Side-chain preferences of a minibinder against a putative ester cyclase

The target was a putative ester cyclase from the Terrabacteria group. Its binding site comprised a strand near the C terminus, the helix preceding it and neighbouring loops, which together presented backbone hydrogen-bonding groups and a largely hydrophobic surface.

Target sequence: MSEELKAAAARMPTEVFNQGRLEVIDEVVHPDFVDHGTPWEGISNDREGLKAMVGAIRRAFPDLENTVNHVVAEGDLVAQHVTTRGTMLGELAGMPPTGKQATWDAMHLVRFRDGQIAEHWVVVDQLGMFQQLGFVQMSGQPQPA

Starting minibinder, 63 residues: MRRRRFTLAEAQRILRANGRRDDGPISTSPGTVDISEDLVDYADDAFFLDALEQVVRELRRRQ

Structure prediction before any mutation:
Amino acid sequence: MSEELKAAAARMPTEVFNQGRLEVIDEVVHPDFVDHGTPWEGISNDREGLKAMVGAIRRAFPDLENTVNHVVAEGDLVAQHVTTRGTMLGELAGMPPTGKQATWDAMHLVRFRDGQIAEHWVVVDQLGMFQQLGFVQMSGQPQPA
Amino acid sequence: MRRRRFTLAEAQRILRANGRRDDGPISTSPGTVDISEDLVDYADDAFFLDALEQVVRELRRRQ
Repeated sequence: MSEELKAAAARMPTEVFNQGRLEVIDEVVHPDFVDHGTPWEGISNDREGLKAMVGAIRRAFPDLENTVNHVVAEGDLVAQHVTTRGTMLGELAGMPPTGKQATWDAMHLVRFRDGQIAEHWVVVDQLGMFQQLGFVQMSGQPQPA
Repeated sequence: MRRRRFTLAEAQRILRANGRRDDGPISTSPGTVDISEDLVDYADDAFFLDALEQVVRELRRRQ
């Protein structure tokens, strides 16, 4: 059972993101870490970039709260289903704050090496997030005759 | 917040112009989306294009 890997992986959404404990990244993330998600301009795909991304997200959503719903592990891989809630009170990736609250899901996949997170992939319900934040409005209803 | 309106066809053309995965023939569907000028003009390009792919998928699903 990879219960230790599940516990280590869960420190990212909880201790790092919810509590702002960035020093935990030095404990649980491998120095050779690579983020396979698309980084924002100016954010590198390595461990220092991860710290910068966490900081940017927490500044945009200072009340951010992650909930880890499901966790599965196989071999050196851990997958987490995470729901995030937050109010956009700061800038995010060039977008000014909207003051709106959003709740969105993501699936995070990490690979461990030497007991530390060495790789990360993510899929985010970005459309749902942007609709709630007011950046996207789907208006295509079929027209009445 | 100011928004720009895109048809499905316009969104598909933008994705193709930026090397994003082919999602079939350009549609003449009446579906539209209003996207904030802040997202279109100022957001990181990858952020915008990822969001646009999800918009296209949703507009096609509604058809």

All structures and outcomes described here were computed predictions, not experimental measurements. Each candidate was made from, and compared with, the best design up to that point, termed the template.

The first candidate combined T to Y at position 32, in the binder's second strand, with E to F at position 58, in its third helix. T32 had hydrogen-bonded with target S139, and E58 had rested against target L127 and M138. For this variant, predicted binding deteriorated. No reliable pose emerged, so neither mutation could be singled out, and the starting design remained the template.

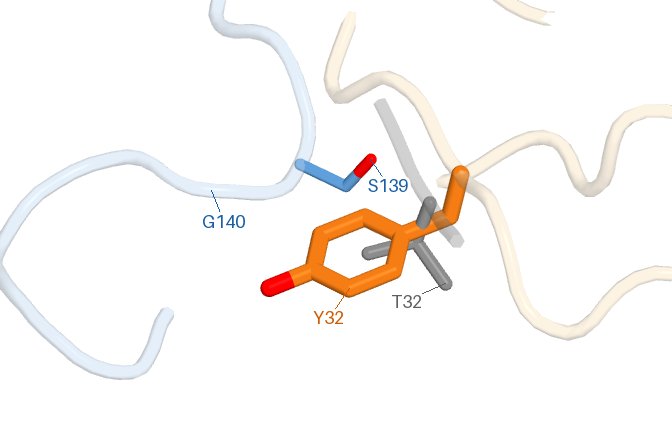
T to Y at position 32 is shown beside target S139 and G140, with the old side chain gray, the new one orange and target residues blue. Each close-up shows one of several predicted models, with close polar atoms joined by dashes; the description keeps to bonds found in a majority of the models.

The second candidate paired D to P at loop position 44 with L to M at position 59 in the third helix. D44 had touched target W40 and hydrogen-bonded to the backbones of E41 and A93, while L59 had contacted target M138. With both mutations, the modelled complex seemed more tightly bound, and both were retained. P44 lay against target A93 and M59 still met M138; binder A46 and D50 newly engaged target P39 and T38, respectively. Removing a negative charge near target E41 may have relieved repulsion, although neither mutation was tested alone.

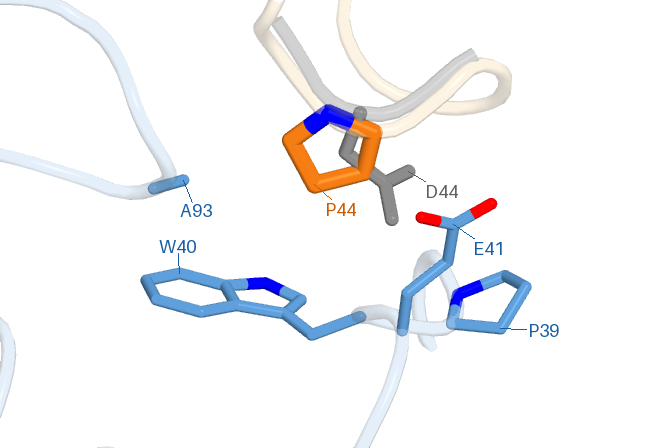
D to P at position 44 is shown with target P39, W40, E41 and A93.

A to L at position 51 altered a third-helix residue that had touched target F130. The computed verdict was improved binding, and the mutation entered the template. Leucine reached target Q126, L127, F130 and V136, suggesting that it filled a mostly hydrophobic space that alanine had left open.

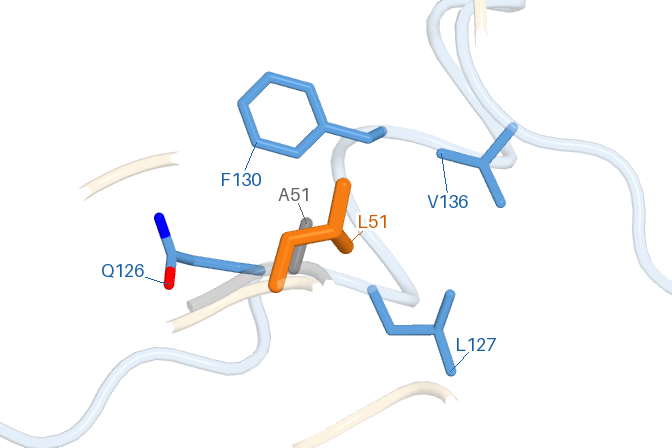
A to L at position 51 is shown with target Q126, L127, F130 and V136.

Y to F at position 42, in the second helix, removed the hydroxyl from a ring lying against target G94. This candidate roughly matched the template in predicted binding and was not adopted. The G94 contact persisted, though binder A43 and F47 lost some packing, and the hydroxyl appeared dispensable.

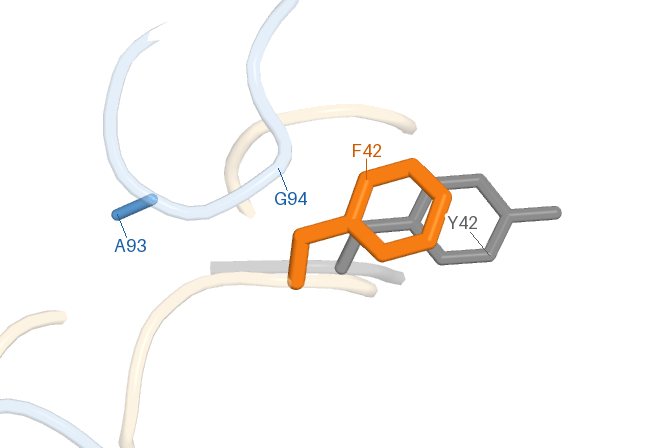
Y to F at position 42 is shown with target A93 and G94.

S to A at position 36 changed a second-strand residue that had touched target F135 and shared a backbone hydrogen bond with it. The variant was expected to bind about as well, and the template stood. Alanine kept both interactions amid small shifts elsewhere, presumably because neither required the serine hydroxyl.

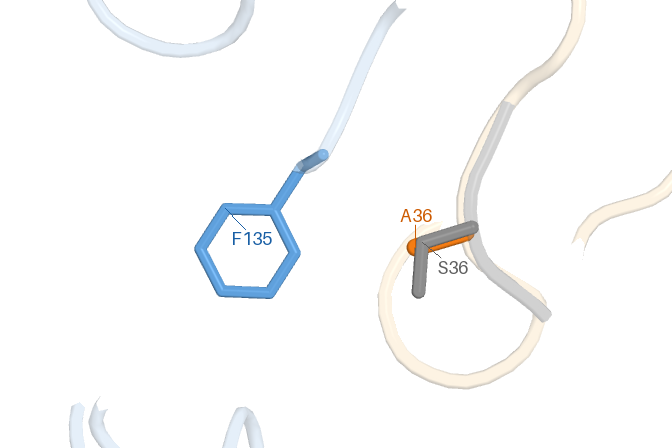
S to A at position 36 is shown with target F135.

Y to R at position 42 again replaced the tyrosine beside target G94. In the presence of arginine, modelled binding appeared enhanced, and this candidate became the template. R42 simply contacted the same glycine, so the contacts did not explain the gain.

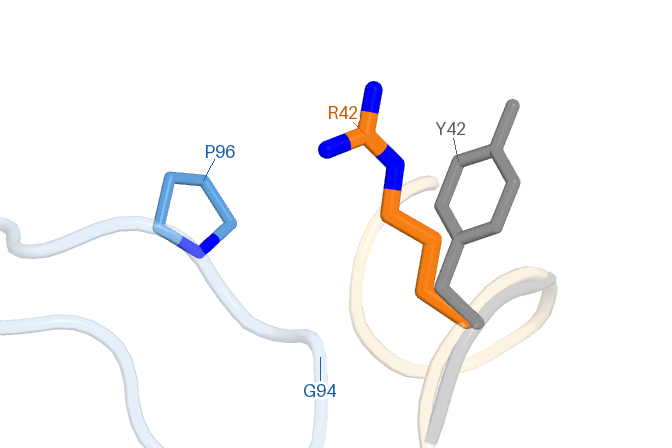
Y to R at position 42 is shown with target G94 and P96.

R to I at position 62 affected the end of the third helix, where arginine had leaned on target M138. Predicted binding deteriorated sharply, and arginine was kept. The variant could not be placed reliably on the target. A short, branched hydrophobe may have been ill suited to this helix end, but no contacts were available to support that explanation.

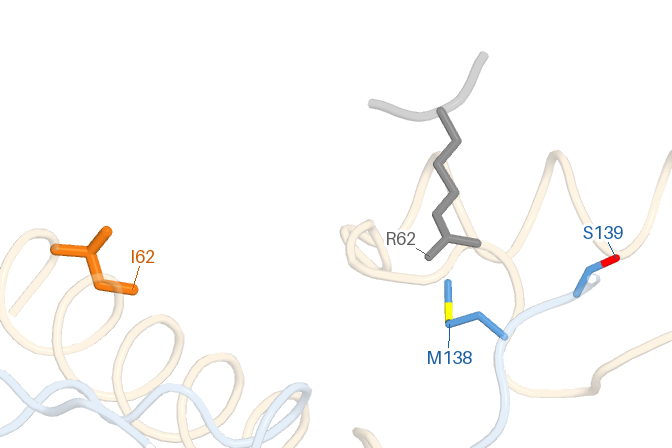
R to I at position 62 is shown near target M138 and S139, with the variant superposed on the earlier design's pose.

M to F at position 1 changed the binder's N-terminal residue, which had touched target G134 and F135. With phenylalanine, the modelled complex seemed more loosely bound, and the mutation was dropped. The ring kept both contacts and added target T98, so lost contacts did not account for the decline; flexible methionine may have fitted this loop more easily.

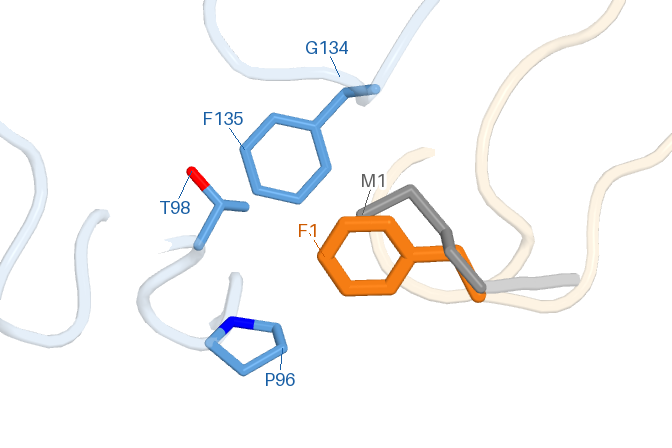
M to F at position 1 is shown with target P96, T98, G134 and F135.

The ninth candidate joined R to N at position 3, in the first strand, with D to L at position 50, in the third helix. R3 had hydrogen-bonded to the backbone of target G134, and D50 to target T38. The computed verdict was weaker binding, leaving the template unchanged. N3 made no lasting contact, L50 met target Q126 instead, and binder M1 lost target F135. Either missing hydrogen bond could have contributed.

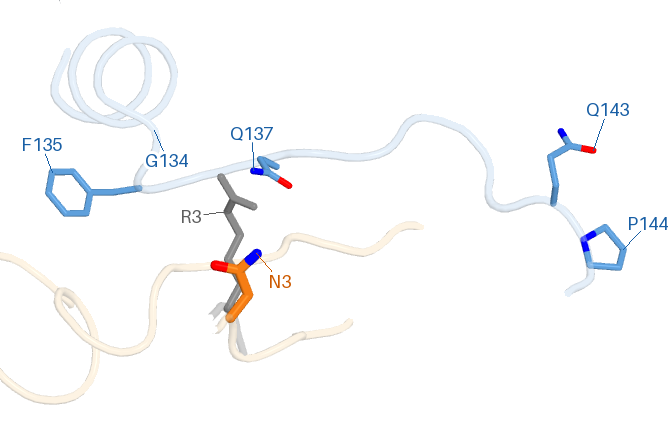
R to N at position 3 is shown with target G134, F135, Q137, Q143 and P144.

D to G at position 38 removed a second-helix side chain that had rested on target P96. This candidate underperformed the template in predicted binding and was set aside. Glycine had no persistent contact with the target, and its flexibility may also have destabilized the helix.

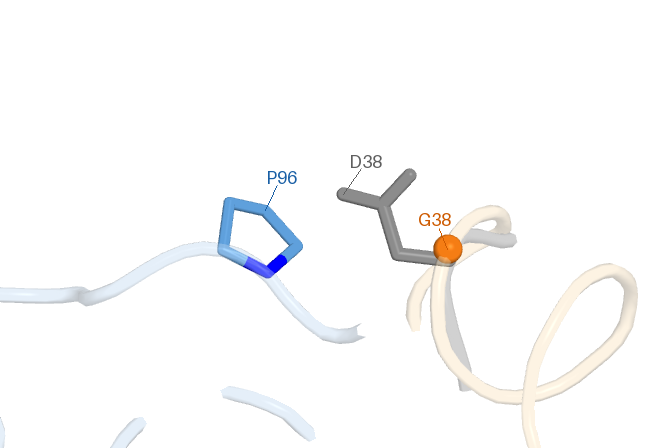
D to G at position 38 is shown with target P96.

The next candidate combined R to E at position 42 with V to L at position 55, in the third helix. R42 had contacted target G94, and V55 target M138. The variant was expected to bind far more weakly, and neither mutation was kept. E42 disengaged, whereas L55 touched both target L127 and M138. An unfavorable negative charge and crowding by leucine were both plausible causes, but could not be separated.

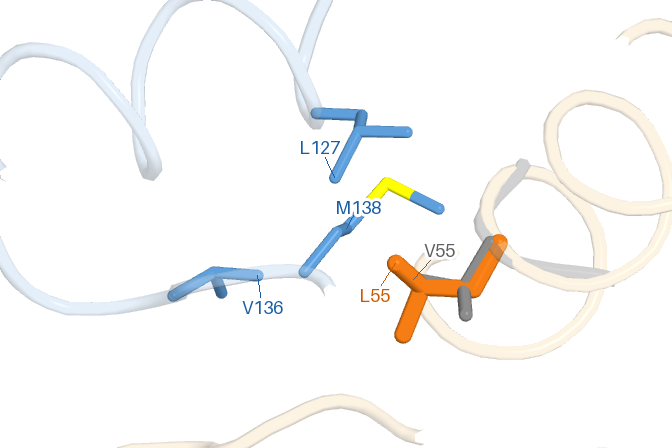
V to L at position 55 is shown with target L127, V136 and M138.

F to M at position 47 replaced a third-helix ring that had lain against target T38, W40 and M95. In the presence of methionine, computed binding appeared enhanced, and the mutation was carried forward. M47 contacted target W40, A93 and F130, perhaps because a flexible hydrophobic chain settled more readily between the target's loops and helix.

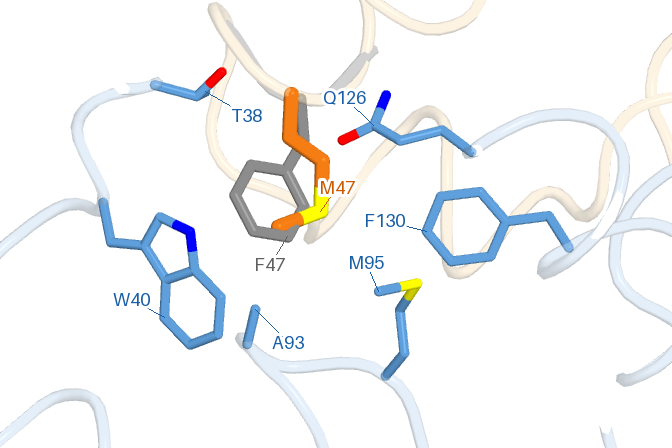
F to M at position 47 is shown with target T38, W40, A93, M95, Q126 and F130.

G to P at position 31 altered the loop before the second strand, where glycine had only grazed target S139. Predicted binding deteriorated markedly, and glycine stayed. Proline made similarly marginal contact, while binder P44 lost target A93. The cost possibly arose from restricting a backbone conformation that glycine allowed.

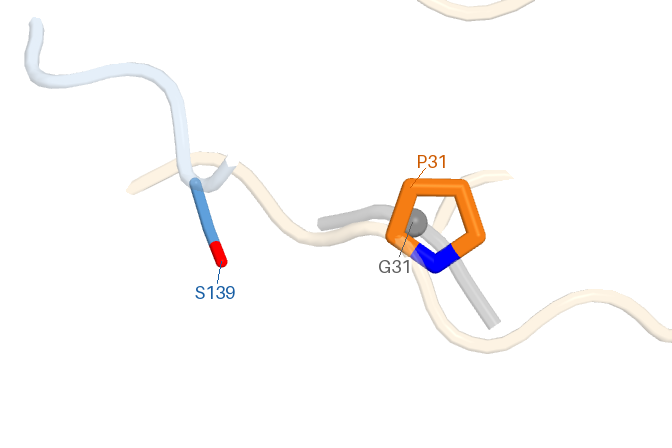
G to P at position 31 is shown with target S139.

V to Y at position 33 enlarged a second-strand residue that had contacted target M138. With tyrosine, the modelled complex seemed more loosely bound, so valine remained. Y33 reached target L127, V136 and M138, but binder E58 lost M138, suggesting that the ring disturbed neighbouring packing.

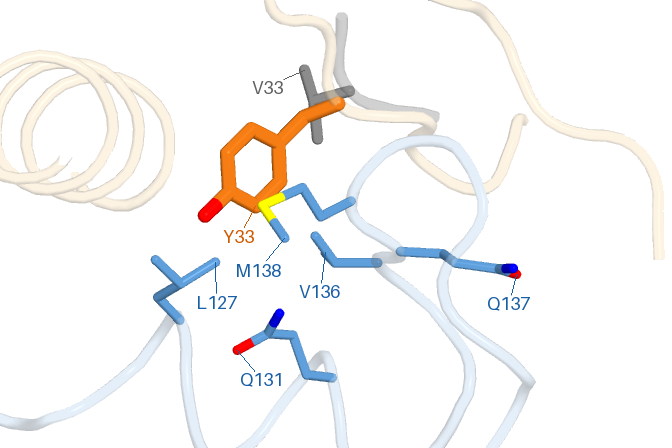
V to Y at position 33 is shown with target L127, Q131, V136, Q137 and M138.

P to R at position 44 replaced the loop proline that had nestled against target W40 and A93. The computed verdict was much weaker binding, and proline was retained. R44 found no stable partner, and binder A43 and M47 lost target M95 and F130, respectively, although R42 gained a hydrogen bond to the target A93 backbone. Compact, rigid proline may have organized this loop better than either charged residue examined there.

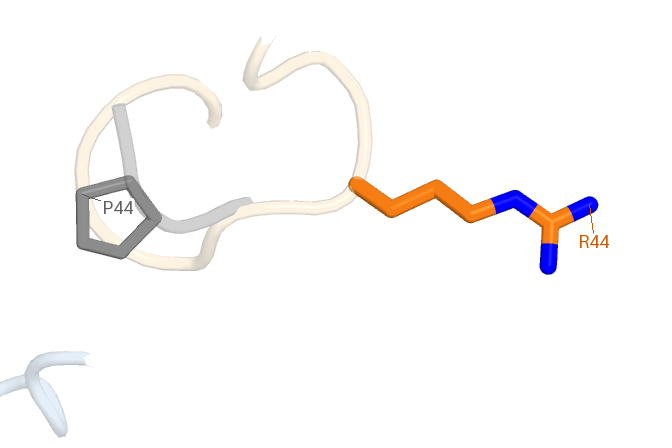
P to R at position 44 is shown with the old binder superposed on the new pose and no target residue near enough to draw.

R to H at position 42 exchanged the arginine beside target G94. This candidate approximately matched the template in predicted binding and did not replace it. Histidine preserved the G94 contact. Because it is mostly uncharged at neutral pH, a full positive charge was probably unnecessary here.

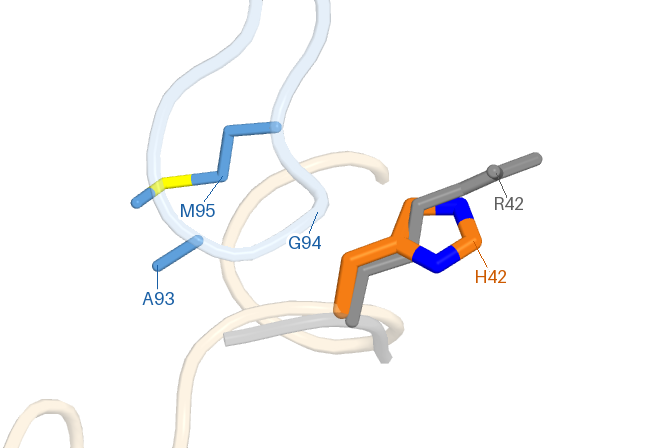
R to H at position 42 is shown with target A93, G94 and M95.

The best design overall was the twelfth candidate, predicted to bind far better than the start. It carried Y to R at position 42, D to P at position 44, F to M at position 47, A to L at position 51 and L to M at position 59.

Final sequence: MRRRRFTLAEAQRILRANGRRDDGPISTSPGTVDISEDLVDRAPDAMFLDLLEQVVREMRRRQ

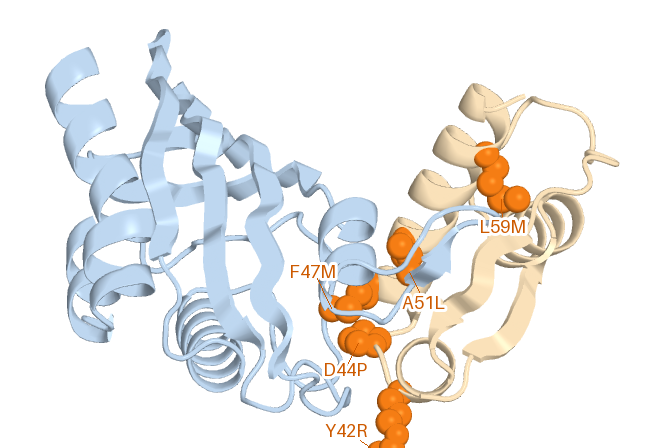
The final complex is shown with the target pale blue, the binder pale orange and side chains differing from the start as orange spheres.

The predictions favored a binder whose residues 32, 34 and 36 paired through their backbones with target S139, Q137 and F135, with serine or alanine serving at 36. Alongside this strand, they favored hydrophobic packing around target F130, supplied by binder L39, a flexible methionine at 47 and leucine at 51. Binder V33, V55, E58 and M59 surrounded target M138, while binder R3, D50 and Q54 provided hydrogen bonds. Facing the target's loops, proline was preferred at 44, and arginine or histidine at 42.

The predictions disfavored aromatic replacements at binder positions 1 and 33, despite their added contacts, as well as glycine at 38. Proline at 31, arginine at 44 and isoleucine at 62 were strongly disfavored. Tyrosine at 32 with phenylalanine at 58, asparagine at 3 with leucine at 50, and especially glutamate at 42 with leucine at 55 also lowered predicted binding, although that evidence applied only to the pairs.